The target is HypC, a small protein that helps hydrogenases mature.

Target sequence: MCLAIPAEVTKLLPDEMAIVSIDGVSKEISVALIEDLAVGDYVIIHVGYALTKIDPEEARRTLELLRELSTEGQGAAS

The binder is a nanobody of 126 residues.

Starting sequence: QVQLVESGGGLVQAGGSLRLSCAASGLPFSLLIIAWFRRAPGKEREFVAAIIVLVGYTYYADSVKGRFTISRDHAKNTVSLQMNSLRPEDTAVYYCAAQPLGKYFNRGDPDLYDYWGQGTRVTVSA

Folding the sequences together gives this model.
Amino acid sequence: MCLAIPAEVTKLLPDEMAIVSIDGVSKEISVALIEDLAVGDYVIIHVGYALTKIDPEEARRTLELLRELSTEGQGAAS
Amino acid sequence: QVQLVESGGGLVQAGGSLRLSCAASGLPFSLLIIAWFRRAPGKEREFVAAIIVLVGYTYYADSVKGRFTISRDHAKNTVSLQMNSLRPEDTAVYYCAAQPLGKYFNRGDPDLYDYWGQGTRVTVSA
């Protein structure tokens, strides 16, 4: 899946890396492309890289859309 | 030097369609966030649509969602705005704008965009 997914920065690491949270799941990603990153910022990620910081409301909207698509794709049978 | 050139504006009747194009040069095309804004007479610039060129993720204003489609063409370094089901309130000058990736994005803030085209006029008659 090559979607640009929003994530919250939870920890800054050495060597231009960071830990981000995607809907409660933590991942280590490269932040080498990002200007002035801080813990609590939201980023759009792609294939292990953060691409840009994003407004928290934009992140919220995208996460809601992703949850809606996942719910529709799984159906209501269970 | 970054240049953005819009084309495709014109006069169309309500319910009709137009396709706008924005040709980008002077920066790596894939590293841009490109947006369309519009300005109706006497009003401020209004966000219409944006695309993160590298990954193709798109954003739309509520007023155009479902009617307008933004798309990219890497071979031609262009972004297009397909405008369907046009209404008289869509009448405006449409501007293409760009910012580099890696800084900050939200959909509605024109101050985030460093580069602007000259605009192309769209008139939708009743």
């Amino acid at each position: 899946m090559c979607l640009a997914i929003p994530a919250e920065v939870t920890k800054l690491l050495p060597d231009e890396m960071a830990i981000v949270s995607i809907d409660g799941v933590s991942k280590e990603i490269s932040v080498a492309l990002i200007e002035d990153l801080a813990v609590g910022d939201y980023v759009i990620i792609h294939v292990g890289y953060a691409l840009t910081k994003i407004d928290p409301e934009e992140a919220r909207r995208t996460l809601e859309l992703l949850r809606e698509l996942s719910t529709e794709g799984q159906g209501a049978a269970s | 030097q970054v240049q953005l050139v819009e084309s495709g504006g014109g006069l169309v009747q309500a319910g009709g369609s137009l396709r706008l194009s924005c040709a980008a040069s002077g920066l790596p095309f894939s590293l841009l966030i490109i947006a369309w804004f519009r300005r109706a007479p006497g009003k401020e610039r209004e966000f219409v649509a944006a695309i993160i060129v590298l990954v193709g993720y798109t954003y739309y204003a509520d007023s155009v969602k479902g009617r307008f489609t933004i798309s990219r063409d890497h071979a031609k370094n262009t972004v297009s705005l397909q405008m369907n089901s046009l209404r008289p309130e869509d009448t405006a000058v449409y501007y293409c704008a760009a910012q580099p990736l890696g800084k900050y994005f939200n959909r509605g803030d024109p101050d985030l965009y460093d580069y602007w085209g000259q605009g192309t006029r769209v008139t939708v008659s009743a």

The site on HypC centres on the strand running from L51 to I54. It extends through loop residue D55 into a helix carrying E58 and R61, and also takes in strand residue H46 and loop residues A4 and E35. The nanobody meets it mainly through CDR2 and CDR3. Numbering is sequential along each chain and follows no antibody scheme.

All structures and binding effects here are computed predictions, not experimental results. Each candidate is made from and compared with the reference, the best design so far, which is initially the starting sequence.

## Candidate 1

What does G102→I in CDR3 do to target engagement?

Engagement is predicted to be far weaker. The glycine backbone hydrogen-bonds to the backbones of target E35 and L51, whereas the isoleucine variant has no reliable bound structure. A branched side chain may not fit where the chains approach so closely. G102 stays.

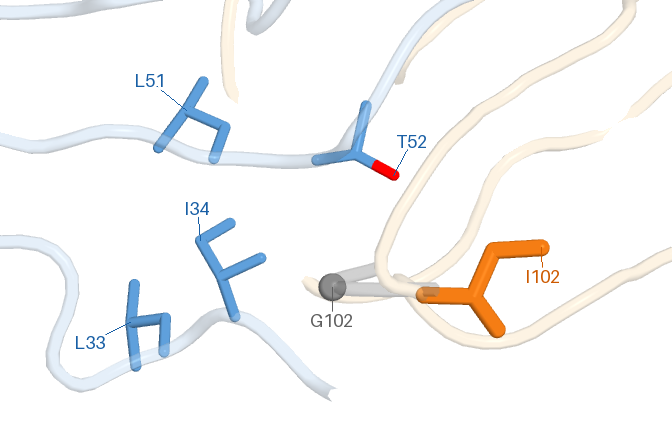
G102→I on the reference pose beside target I34 and L51, with the old residue gray, the new one orange and target residues blue. Here and below, any dashes link polar atoms that lie close in one sampled model; the discussion ignores those that don't recur across predictions.

## Candidate 2

Is Y57→T in CDR2 enhancing, neutral or detrimental for affinity?

It is predicted to be strongly detrimental. The tyrosine rests against target T62, and with threonine the binder cannot be placed confidently. That contact alone does not explain so large a drop. The reference stands.

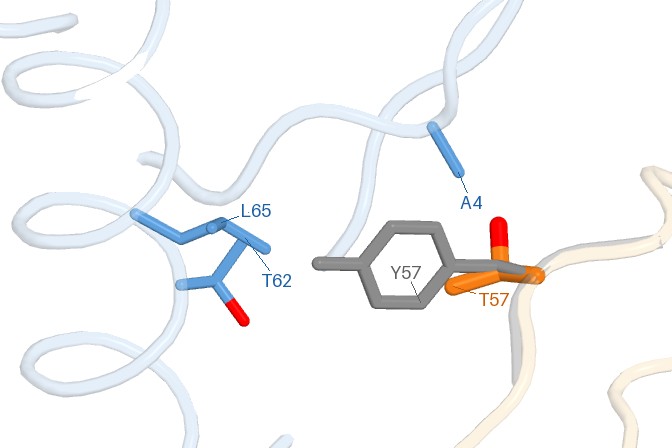
Y57→T on the reference pose, near target A4, T62 and L65.

## Candidate 3

How do I33→A, V53→I and L101→P alter recognition of the target?

Predicted recognition worsens sharply, and no convincing complex emerges. In the reference, binder I33 in CDR1 only grazes target T52, V53 in CDR2 has no lasting contact, and L101 in CDR3 lies against target L51. Proline could disturb that hydrophobic contact and bend the loop, but the effects cannot be separated. None is kept.

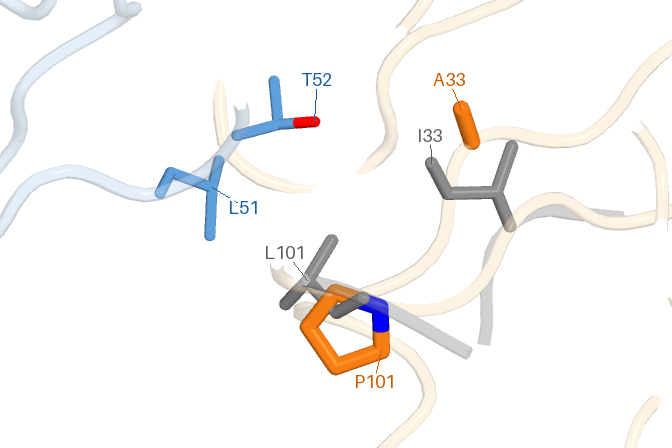
L101→P and I33→A, with target L51 and T52.

## Candidate 4

Is Y104→F in CDR3 better, worse or the same as the reference for binding?

Worse, by prediction. The tyrosine lies along target K53, I54 and D55 and hydrogen-bonds to D55. Phenylalanine keeps the ring but lacks the hydroxyl, which may suit this polar spot less well, though its placement is uncertain. The mutation is dropped.

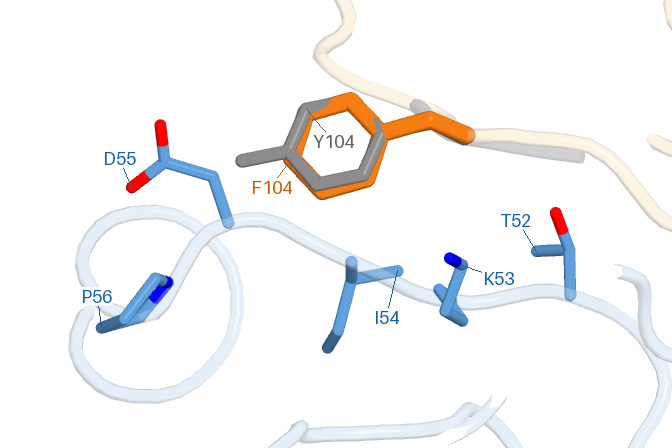
Y104→F beside target K53, I54 and D55.

## Candidate 5

What is the call on Y104→D: keep, cut or indifferent?

Cut; computed binding is much worse. The ring's contacts with target K53 to D55 are given up, and no dependable arrangement replaces them. Aspartate would also bring a negative charge near target D55, so repulsion is plausible.

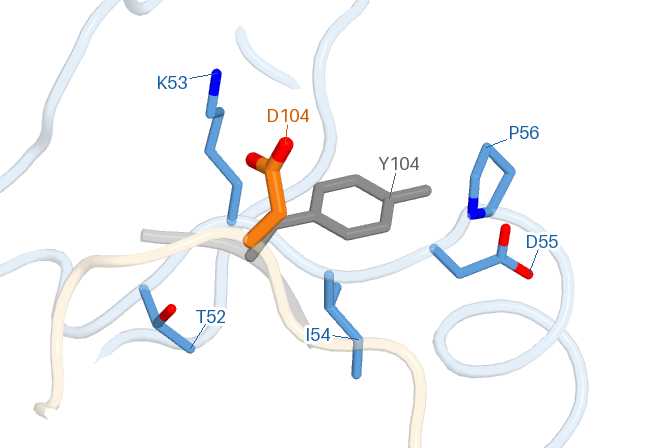
Y104→D on the reference pose, beside target K53, I54 and D55.

## Candidate 6

Do L54→W, F105→T and N106→Y bring about stronger binding?

No, predicted binding weakens greatly. In the reference, CDR2's L54 touches target L51. In CDR3, F105 sits against target I54 and E58 while pairing its backbone with K53 and D55, and N106 touches target D55. The variant has no trustworthy fit, perhaps because two positions gain bulk while the third loses its ring. All are discarded.

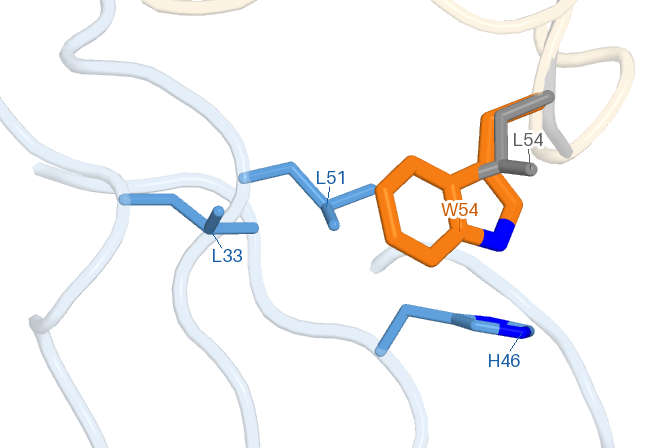
L54→W on the reference pose, near target L33, H46 and L51.

## Candidate 7

What follows for engagement from K103→F, F105→Y and N106→W?

Much weaker engagement is expected. Binder K103 makes backbone hydrogen bonds with target T52 and K53, and binder F105 and N106 continue the contact toward D55. The new aromatic side chains may crowd this pairing, but there is no reliable structure to confirm it. The reference is unchanged.

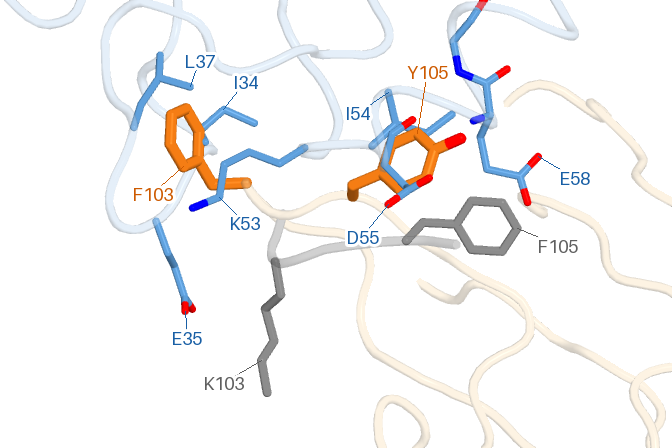
F105→Y and K103→F on the reference pose, with target E35, K53, I54 and E58.

## Candidate 8

Are I52→T, K103→R and R107→Y together enhancing, neutral or detrimental?

They are highly detrimental to predicted affinity, leaving the binding mode unresolved. In the reference, CDR2's I52 brushes target I44, K103 pairs with the target strand, and CDR3's R107 forms a salt bridge with target E58. Tyrosine cannot make that bridge, which is one possible cause among the three changes. None carries forward.

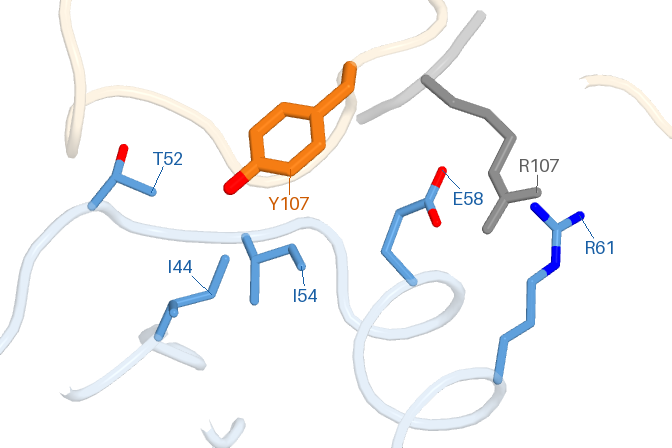
R107→Y on the reference pose, near target I54, E58 and R61.

## Candidate 9

How does K103→E change the way the binder recognises HypC?

Modelled recognition becomes far worse, with no clear bound position. The lysine's hydrogen bonds to target T52 and K53 use its backbone, so they do not directly explain the loss. Glutamate may be repelled by nearby target E35. K103 stays.

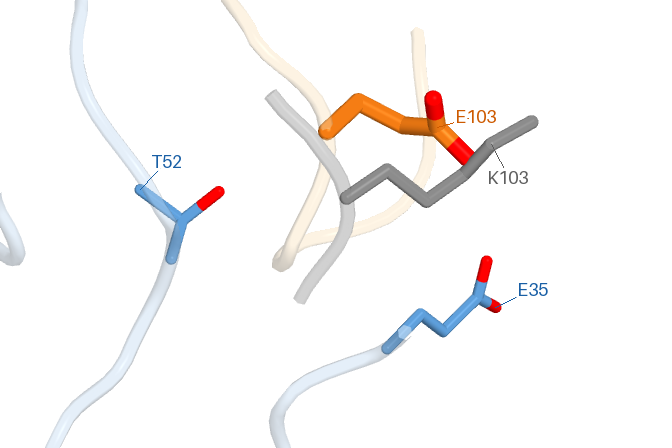
K103→E on the reference pose, with target E35 and T52.

## Candidate 10

Does F105→V bind better, worse or the same as the reference?

It is predicted to bind worse, and its placement is uncertain. Valine could in principle keep the backbone bonds to target K53 and D55, but it probably covers less of I54 and E58 than the ring does. F105 stays.

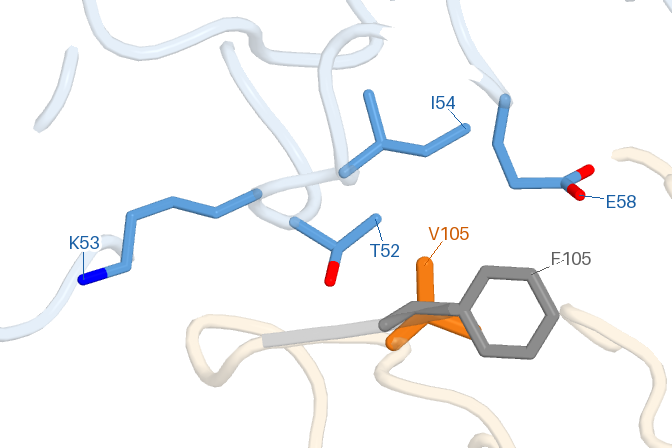
F105→V beside target K53, I54 and E58.

## Candidate 11

Should Y104→T be kept or cut, or does it make no difference?

Keep it; predicted binding improves. Threonine touches only target D55, giving up tyrosine's hydrogen bond and its contacts with K53 and I54. Elsewhere, binder N106 gains a hydrogen bond to target E57, and binder Y57 leaves target T62 and gains I44. Binder V55 loses target A4, and binder D109 approaches the like-charged target D55.

The local contacts do not explain the gain, which may come from this wider adjustment. Being both polar and uncharged might also distinguish threonine from phenylalanine and aspartate. This candidate becomes the reference.

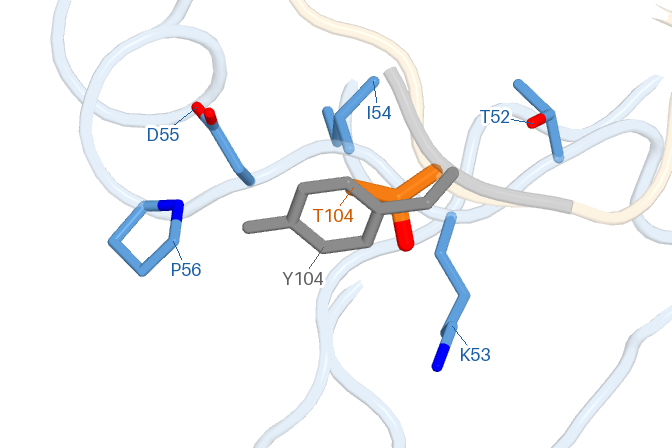
Y104→T beside target K53, I54 and D55.

## Candidate 12

Does combining V55→T, Y57→A and T104→Y strengthen binding?

No, computed binding falls steeply, and no credible complex is found. In the reference, binder V55 meets target H46 and L51, Y57 meets target C2, A4 and I44, and T104 meets target D55. Making one CDR2 residue polar while shrinking another may strip away hydrophobic contact, though no single mutation can be blamed. The set is dropped.

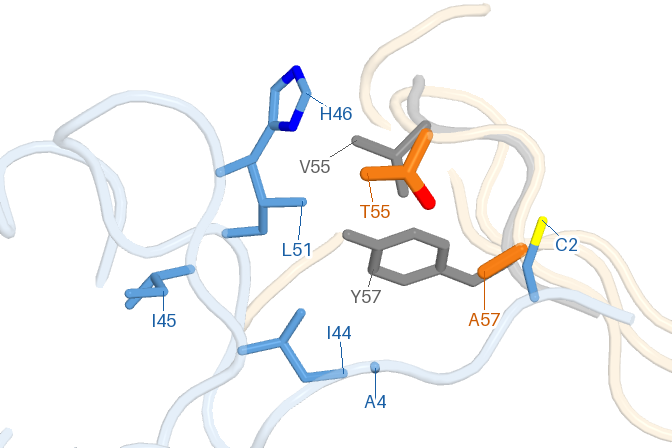
Y57→A and V55→T on the reference pose, with target A4, I44, H46 and L51.

## Candidate 13

What is the consequence of Y57→A, T104→Y and N106→R for engagement?

Engagement is predicted to be far stronger. Binder R106 replaces asparagine's hydrogen bonds to target D55 and E57 with a salt bridge to D55. Binder Y104 again lies along target K53 to D55, hydrogen-bonding to D55 and, through its backbone, to T52. The small A57 tucks against target L3 and A4. Binder V55 loses target L51, while binder D109 no longer sits close to target D55.

Candidate 12 shares two of these mutations, so the gap between them comes from adding R106, retaining V55, or both. All three mutations enter the new reference.

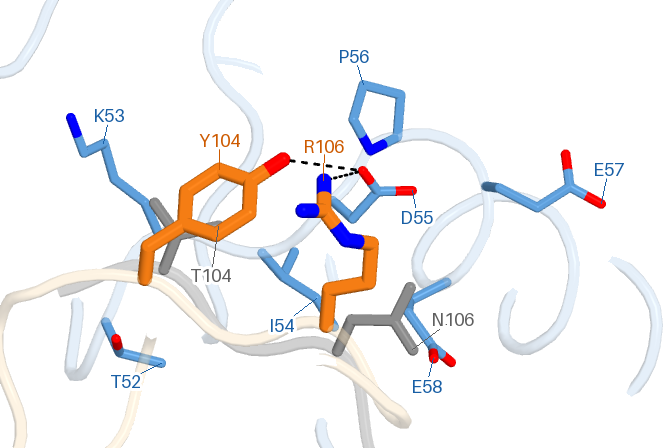
T104→Y and N106→R along target T52 to E58.

## Candidate 14

How should V55→L, G102→S and R106→F be classed: enhancing, neutral or detrimental?

Severely detrimental is the prediction, with no secure placement. Phenylalanine cannot form R106's salt bridge to target D55. Serine may hinder the backbone bonds that G102 makes to target E35 and L51, and leucine may crowd V55's neighbour, target H46. Their separate costs are unknown, and none is kept.

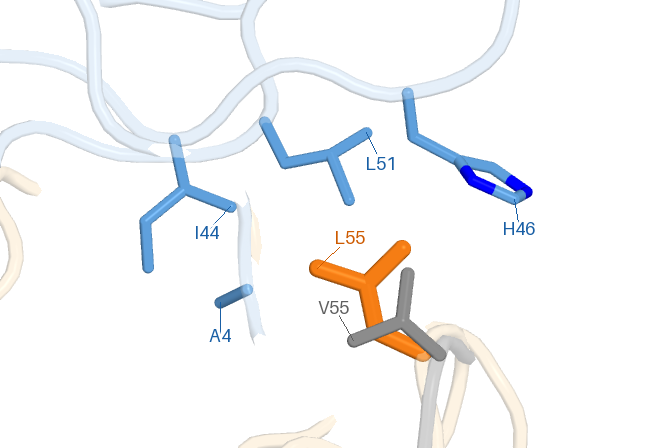
V55→L on the reference pose, near target A4, I44, H46 and L51.

## Candidate 15

How does R106→S affect recognition?

Predicted recognition deteriorates greatly, and the bound arrangement becomes uncertain. Arginine both rests against target D55 and pairs with its charge, whereas serine is short and neutral. This single change shows that R106 matters in the modelled reference, probably through that salt bridge. It stays.

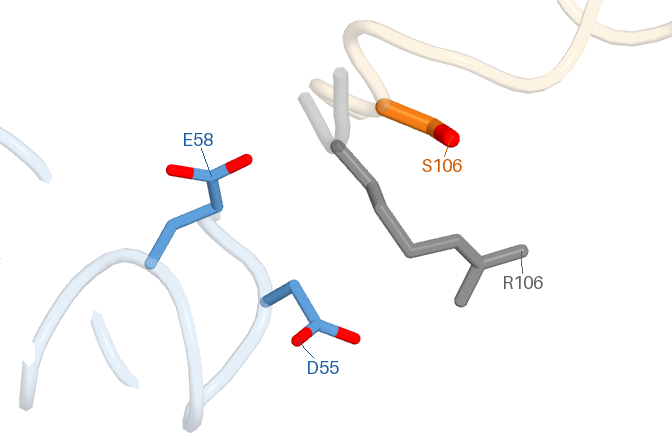
R106→S on the reference pose, with target D55 and E58.

## Candidate 16

Is binding better, worse or the same with K103→Q, Y104→L and R106→L?

It is expected to be far worse. The original residues hold target T52 to D55, and the variant yields no reliable complex. Leucines can supply neither the hydrogen bond nor the salt bridge to D55, a plausible cause, though losing lysine's charge may contribute. The reference holds.

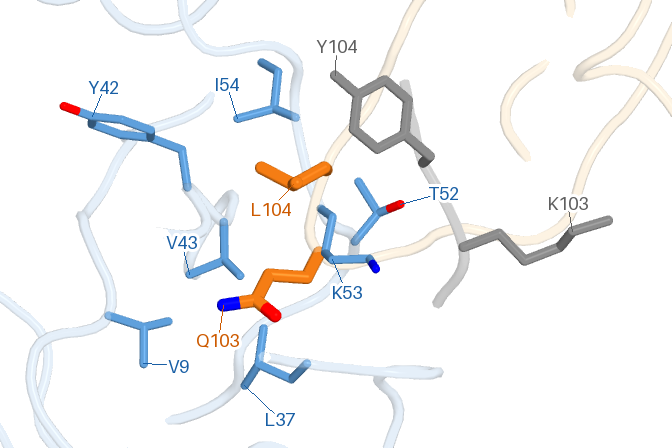
Y104→L and K103→Q on the reference pose, near target T52, K53 and I54.

## Candidate 17

What is the verdict on R107→E: keep, cut or indifferent?

Cut; modelled binding is much weaker. Arginine forms a salt bridge and a backbone hydrogen bond with target E58, despite lying near the positive R61. Glutamate loses both and sets its negative charge beside E58, probably causing repulsion.

Binder Y104 and F105 also lose backbone bonds to target T52 and D55 respectively, and binder A57 leaves target L3. New contacts from Y104 to the D55 backbone and from F105 to T52 apparently do not compensate.

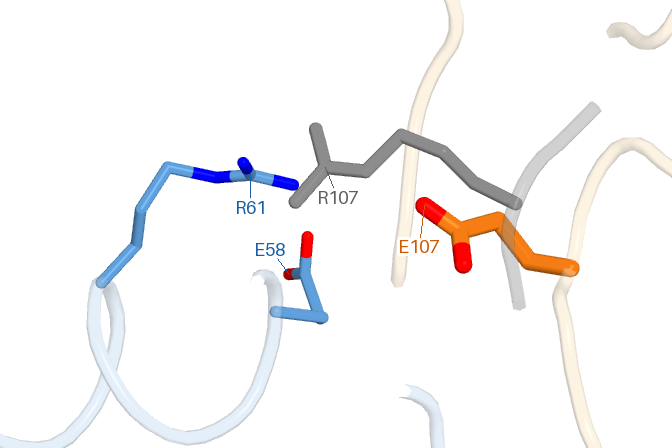
R107→E with target E58 and R61.

## Candidate 18

Do L54→M, A57→M and G102→N give stronger binding than the reference?

No, predicted binding drops sharply. Binder M54 keeps target L51 but loses H46, while M57 keeps target A4 and trades L3 for I44 and T62. Binder N102 retains the backbone bond to target L51 but not E35, and binder K103 and Y104 lose theirs to target T52.

Binder V55 and L101 gain contact with target A4 and T52 respectively. Extra packing seems a poor exchange for CDR3's hydrogen bonds, although no mutation is isolated here. None is kept.

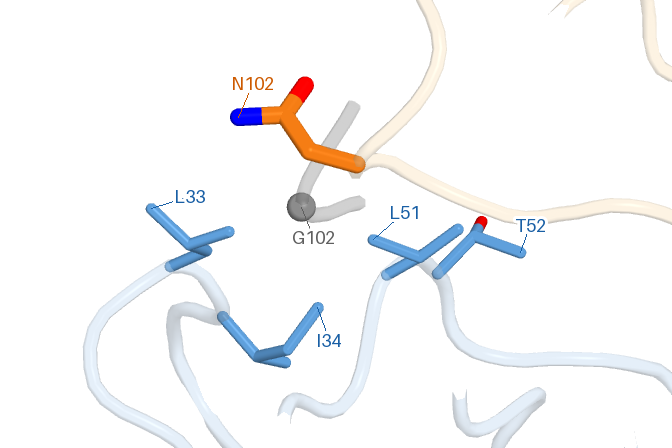
G102→N beside target L33, I34, L51 and T52.

## What the predictions favor

Candidate 13 is the best design overall and is predicted to bind far better than the start. Because position 104 returns to tyrosine, its net mutations are Y57→A and N106→R.

Final sequence: QVQLVESGGGLVQAGGSLRLSCAASGLPFSLLIIAWFRRAPGKEREFVAAIIVLVGATYYADSVKGRFTISRDHAKNTVSLQMNSLRPEDTAVYYCAAQPLGKYFRRGDPDLYDYWGQGTRVTVSA

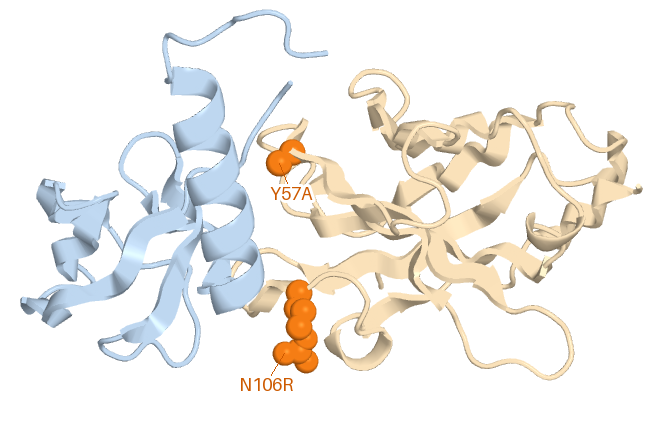
The final complex, with HypC pale blue, the binder pale orange and side chains that differ from the start as orange spheres.

The predictions favor a CDR3 whose backbone, from 102 to 105, pairs with target L51 to D55. Among the residues tried, they prefer glycine at binder position 102, lysine at 103 and phenylalanine at 105. Position 104 accepts tyrosine or threonine, both polar and uncharged: threonine does better in the starting background, while the best design carries tyrosine. Arginines at 106 and 107 complement target D55 and E58.

Around this stretch, binder L54, V55 and L101 supply hydrophobic contact with target H46 and L51. Alanine at binder position 57 fits against target L3 and A4, but it is never tested alone, and threonine there fares poorly, so smaller is not automatically better.

The predictions argue against acidic residues at binder positions 103, 104 and 107, added bulk at 102, loss of the ring at 105, and removal of either arginine facing the target's acidic patch.